# Side-chain substitutions in a minibinder against a Moraxella GPW/gp25 protein

The target was a GPW/gp25 family protein from Moraxella, possibly a single domain of it. The site comprised a helical face, neighboring strand residues and a bit of loop.

Target sequence: MISRHDGQVMSHIDQIRQSITDILTTPVGSRVMRRDYGSLLPELIDRPIDDVLILQAYSAIYTALLRWENRVIIEAISIGQVKQGILEVRLYAHLAEFGVDGVLDVGVALS

Starting binder, 76 residues: SEEEVEEILKELEEIFEQYLNGEISAKEFFNAAIKAEREFRRAGREEEAEELIERFFEEFPYFEERYAAKKAAAEQ

Predicted starting complex, target first:
Amino acid sequence: MISRHDGQVMSHIDQIRQSITDILTTPVGSRVMRRDYGSLLPELIDRPIDDVLILQAYSAIYTALLRWENRVIIEAISIGQVKQGILEVRLYAHLAEFGVDGVLDVGVALS
Amino acid sequence: SEEEVEEILKELEEIFEQYLNGEISAKEFFNAAIKAEREFRRAGREEEAEELIERFFEEFPYFEERYAAKKAAAEQ
């Protein structure tokens, strides 16, 4: 039997992961009620990859999460390769409510 | 303090020059910038943390100009 406490923690982390995915895949300006919500990442992924684009992608991820996902403190980001149309993003984060550090893997759909 | 912010910005400028020279990757540079911002935010200095990011990343057009200038100098 899964403990109510343990099940509640895992559900919370899954909600944070889904929130991060939604933020990173939502183009800024695409929501009617909250036009500043989202990130610039979808716009950047359509461009040819170079050193400047990679740095801009890191910035877009970090600044969007700072604004819209306050339950995590991002300590580092690793952008992986595109696999089957999904950009792999690994977030090294502190989850202050649970007093733990963790790794959150998030796939960002490119279309 | 204001003096601490300026020291961190100076260190980030030095690391940025290493990135431009190909000595470190974009990943290494950006994660150093995150670490600096995280330390300010962990200390409750959110305005200074945001200033660090805004001063740095709002320099993207300047970033490209500095990169071009560095590349031209290296070719001499």
């Amino acid at each position: 039997m899964i403990s109510r406490h343990d099940g509640q923690v895992m559900s919370h982390i899954d909600q944070i992961r889904q929130s991060i995915t939604d933020i990173l895949t939502t183009p800024v300006g695409s929501r009617v009620m909250r036009r500043d919500y989202g990130s610039l990442l979808p716009e950047l992924i359509d461009r040819p990859i170079d050193d400047v684009l990679i740095l801009q992608a890191y910035s877009a991820i970090y600044t969007a999460l700072l604004r819209w996902e306050n339950r995590v403190i991002i300590e580092a980001i690793s952008i992986g390769q595109v696999k089957q149309g999904i950009l792999e993003v690994r977030l090294y984060a502190h989850l202050a409510e649970f007093g733990v550090d963790g790794v959150l893997d998030v796939g960002v759909a490119l279309s | 303090s204001e003096e601490e912010v300026e020291e961190i910005l100076k260190e980030l400028e030095e690391i940025f020059e290493q990135y431009l020279n190909g000595e470190i990757s974009a990943k290494e540079f950006f994660n150093a910038a995150i670490k600096a911002e995280r330390e300010f935010r962990r200390a409750g200095r959110e305005e200074e943390a945001e200033e660090l990011i805004e001063r740095f990343f709002e320099e993207f057009p300047y970033f490209e100009e500095r990169y071009a200038a560095k590349k031209a100098a290296a070719e001499q």

All structures and binding effects here were predicted by computation, not measured. Each mutant was built from and compared with the working design, meaning the best one up to that point.

## A26→Y + K27→Y + I34→L

This mutant was expected to be a much weaker binder. In the binder's second helix, A26 had grazed target D51, I54 and L55, K27 had lain against Y58 and hydrogen-bonded to S78, and I34 had contacted Y62, E75 and I77. The mutant could not be placed reliably, and no single substitution could be blamed.

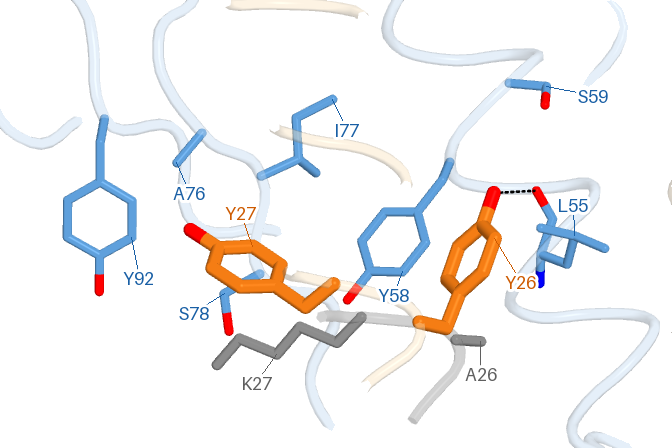
K27→Y and A26→Y near target L55, Y58 and S78, with old side chains gray, new ones orange and target residues blue. Here and below, any dashes link polar atoms that lie close in one sampled model; the description keeps to bonds found in a majority of the models.

## F30→L

By the score, leucine was inferior. The phenylalanine in helix 2 had rested against target Y58, S59 and Y62. No dependable complex emerged, but a shorter, branched side chain may have fitted that surface poorly.

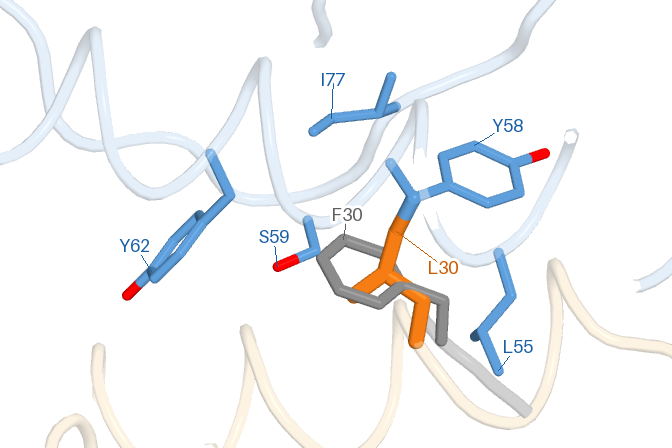
F30→L beside target L55, Y58, S59 and Y62.

## E37→A

A weaker binder was expected here. E37, in helix 2, had hydrogen-bonded to target Y62 and touched L66. Alanine has neither the carboxylate nor the reach, a plausible explanation, although its binding mode was uncertain.

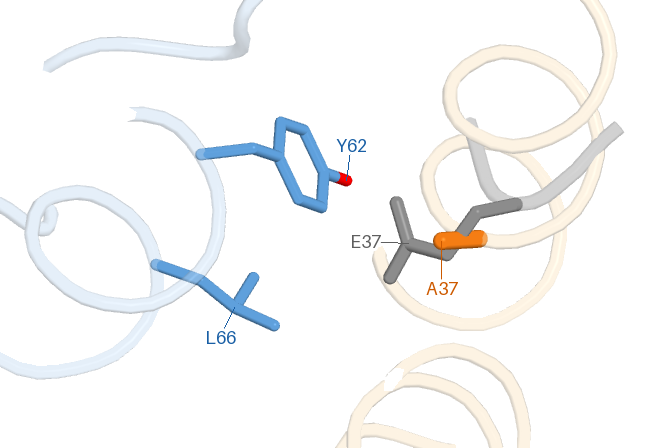
E37→A with target Y62 and L66.

## I34→Y + R38→K + E64→A

The combination scored as far inferior. Besides replacing I34, it altered R38, which had touched target I73 and formed a salt bridge with E75, and E64, which had skimmed V52 from helix 3. Lysine kept the positive charge, but without a trustworthy model the three effects remained unresolved.

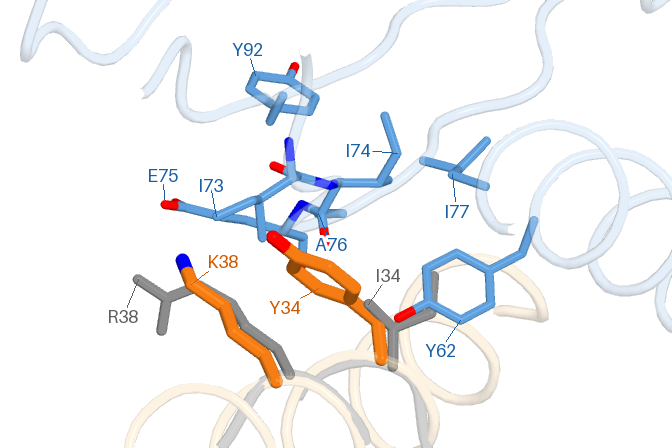
I34→Y and R38→K, laid onto the earlier design's pose, near target Y62, I73, E75 and I77.

## K27→M

Methionine was expected to make a weaker binder, and its complex was poorly defined. It resembles lysine's greasy stem, which had contacted target Y58, but lacks the amino group. Losing the hydrogen bond to target S78 was a possible cause.

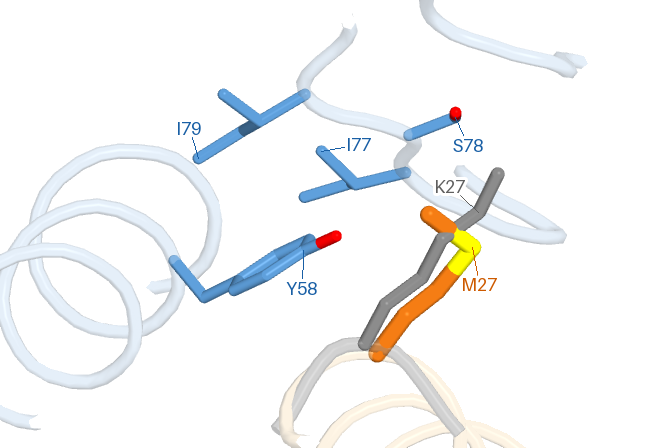
K27→M next to target Y58 and S78.

## Y19→H

This substitution in helix 1 was inferior by the score. Tyrosine had hydrogen-bonded to the backbone of target D51. The shorter histidine might not span that distance, though no reliable placement was available to confirm it.

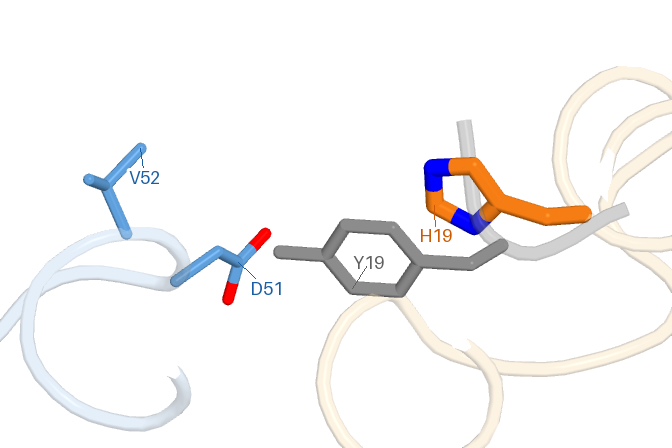
Y19→H, overlaid on the earlier design's pose, with target D51 and V52.

## E64→I

The mutant was expected to be a stronger binder and became the working design. Where glutamate had only skimmed target V52, isoleucine nestled against it, and a hydrocarbon side chain presumably suited that nonpolar neighbor better.

Other parts of helix 3 also gained contacts. Binder F57 met target Y62 and made a backbone hydrogen bond to S59, while binder P61 made one to Q56.

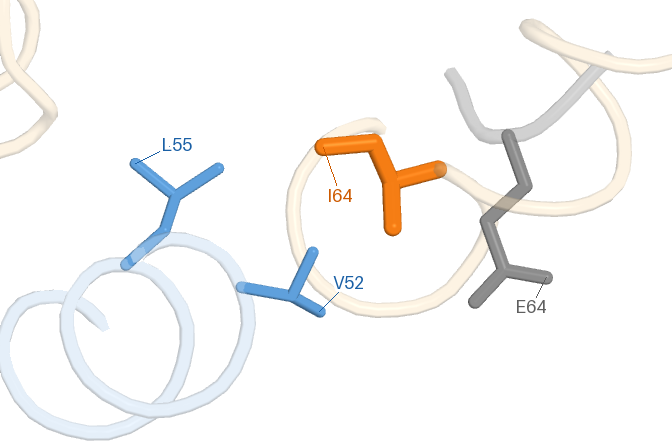
E64→I alongside target V52 and L55.

## P61→H

Histidine proved far inferior by the score and left the binding mode unresolved. Proline had sat against target L55, Q56 and S59, with its backbone bonded to Q56. Its compact ring and restricted backbone may have held this stretch of helix 3 in a suitable shape.

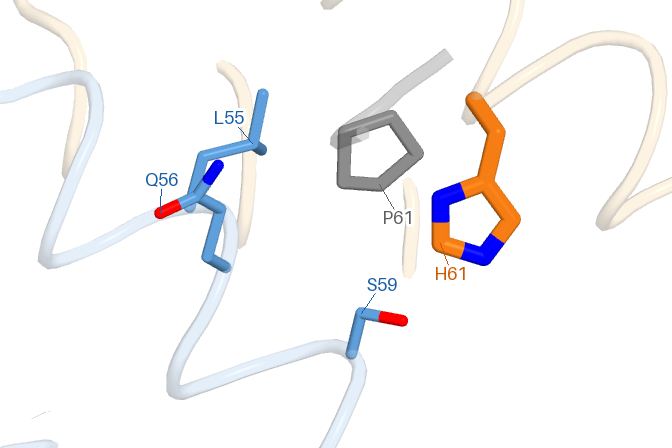
P61→H, laid onto the earlier design's pose, facing target L55, Q56 and S59.

## A26→G + F30→M + R38→Q

Together these helix 2 substitutions were superior by the score, and all three were carried forward. A26 had by now been resting against target I54 and L55, whereas glycine only brushed L55. Binder F29 also lost its L55 contact. Flexible M30 covered target L55, Y58 and S59, as phenylalanine had in the working design.

R38 had been touching target I73, its earlier salt bridge already gone. Glutamine kept that contact and added hydrogen bonds to Y62 and the backbone of I74. An amide can both donate and accept such bonds, which may have helped, but no mutant isolated its contribution.

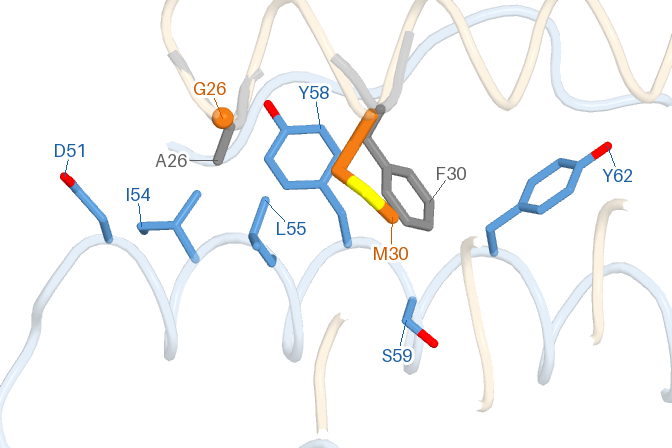
F30→M and A26→G near target I54, L55, Y58 and S59.

## I34→V

Removing one methylene group gave what was expected to be a much weaker binder. Isoleucine had bridged Y62 on the target's helix and E75 and I77 on its strand. Valine yielded no credible complex, perhaps because it was too short to fill that space.

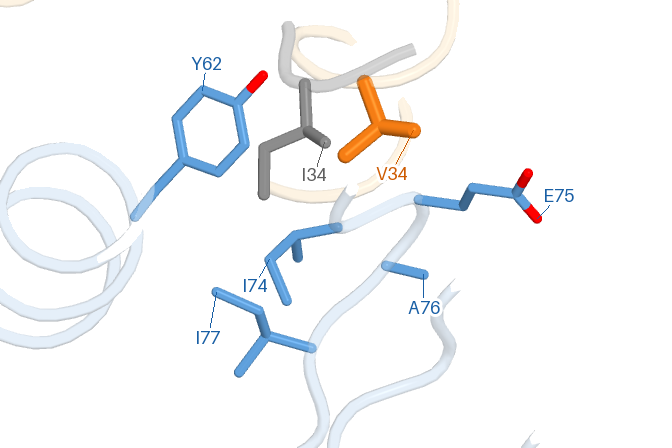
I34→V, superimposed on the earlier design's pose, among target Y62, E75 and I77.

## P61→K

The score rated lysine far inferior. Proline had retained its contacts with target L55 and Q56, including the backbone hydrogen bond, while the mutant's position was uncertain. Since histidine had also fared badly, proline's own geometry seemed to matter.

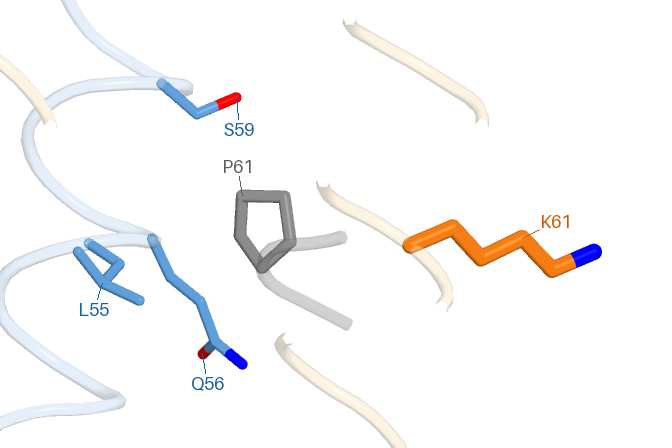
P61→K, set onto the earlier design's pose, by target L55, Q56 and S59.

## I53→L

This isomer swap in helix 3 was expected to produce a weaker binder. Isoleucine had contacted target Y62 and L66, whereas leucine met T63 and L66. Binder P61 also lost its backbone hydrogen bond to Q56, suggesting that the different branching nudged the helix out of place.

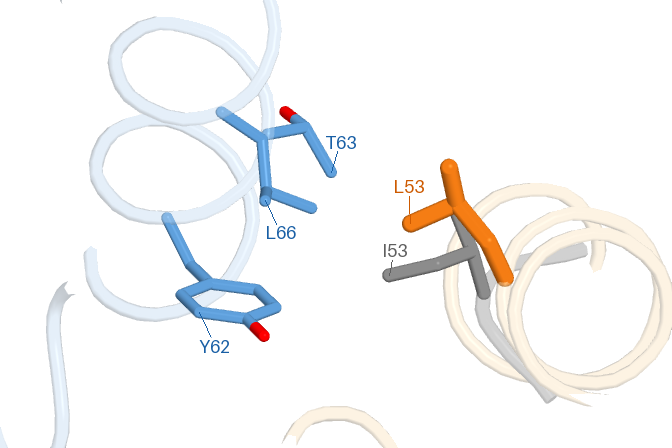
I53→L with target Y62, T63 and L66.

## M30→K

A much weaker binder was expected from this mutant, which could not be docked convincingly. Methionine had covered target L55, Y58 and S59. Lysine is similarly long and flexible, but probably brought a charge into a sheltered, largely nonpolar patch.

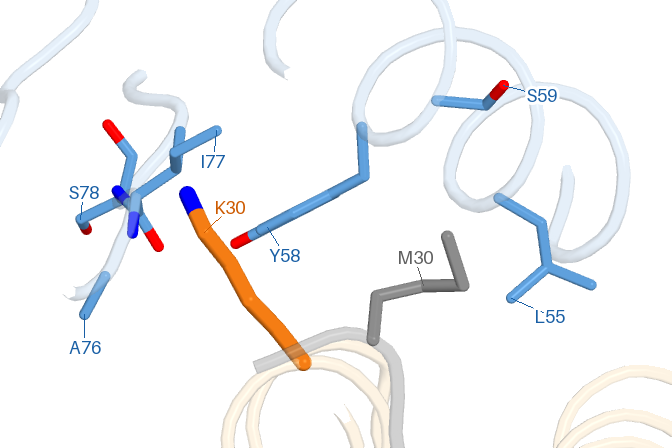
M30→K, overlaid on the earlier design's pose, near target L55, Y58 and S59.

## R42→L

By the score, this helix 2 mutant was far inferior. Arginine had only grazed target E75, and leucine settled against I73. The contacts did not explain so large a drop, although losing a positive charge near E75 might have contributed.

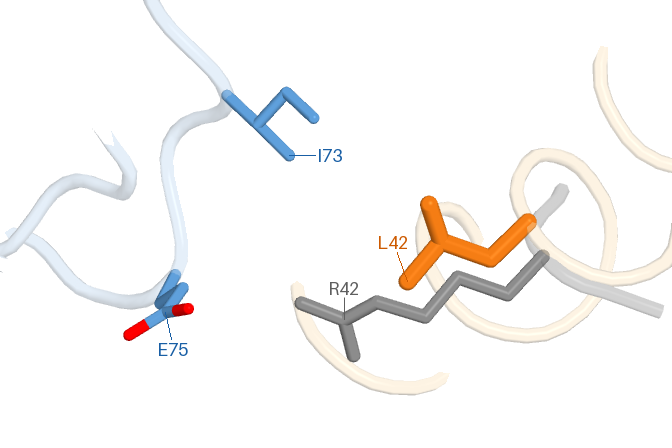
R42→L beside target I73 and E75.

## Q38→W + F57→S + E58→L

The triple mutant was expected to be a much weaker binder and had no reliable bound structure. Tryptophan replaced the amide bonded to target Y62 and I74, and serine removed the ring lying against S59, Y62 and T63. Binder E58 had made only glancing contact with S59. The first two substitutions looked the more disruptive, but neither was tested alone.

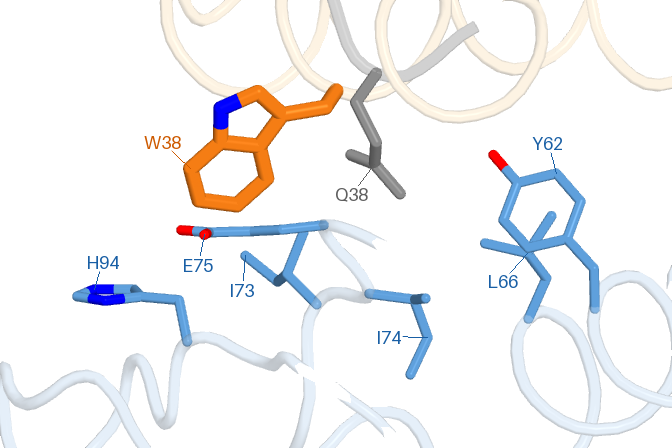
Q38→W near target Y62, L66, I73 and I74.

## I53→V

Valine was superior by the score and was kept. It only brushed target T63 and L66, where isoleucine had pressed against Y62 and L66, while binder P61 gained contact with target S59. Given the leucine result, a smaller side chain that kept isoleucine's β-branching may have let helix 3 settle more comfortably.

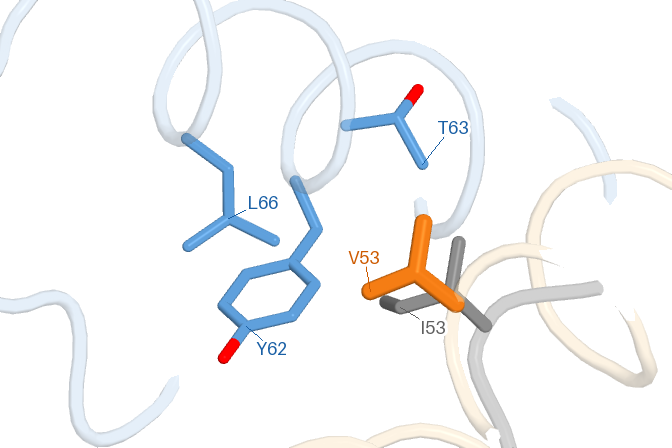
I53→V with target Y62, T63 and L66.

## The final design and what the target wants

The best design overall carried A26→G + F30→M + R38→Q + I53→V + E64→I. It was expected to be a much stronger binder than the starting design, and its interface was modelled with confidence.

Final sequence: SEEEVEEILKELEEIFEQYLNGEISGKEFMNAAIKAEQEFRRAGREEEAEELVERFFEEFPYFIERYAAKKAAAEQ

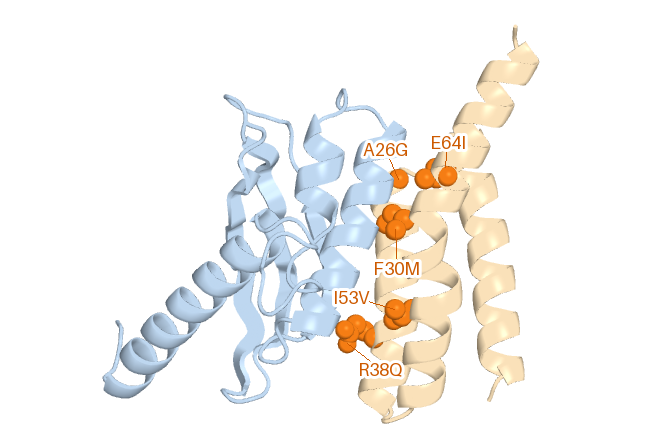
The final complex, with the target pale blue, the binder pale orange and side chains that differ from the start as orange spheres.

The predictions favored nonpolar cover along the target's helix. Binder Y19, M30, F60 and I64 gathered around target L55, with I64 also reaching V52, and F57 lay across S59, Y62 and T63. Position 34 preferred isoleucine to valine between target Y62 and I77, position 53 did best with valine, and position 61 with proline.

Around that core, the models favored polar groups with enough reach to hydrogen-bond: binder K27 to target S78, N31 to the I77 backbone, E37 to Y62, and Q38 to Y62 and the I74 backbone. Binder E65 also formed a salt bridge with target R47, though it was never varied.

The predictions argued against lysine or leucine at binder position 30, histidine at 19, shortening I34, replacing P61, and trading K27, E37 or R42 for nonpolar residues.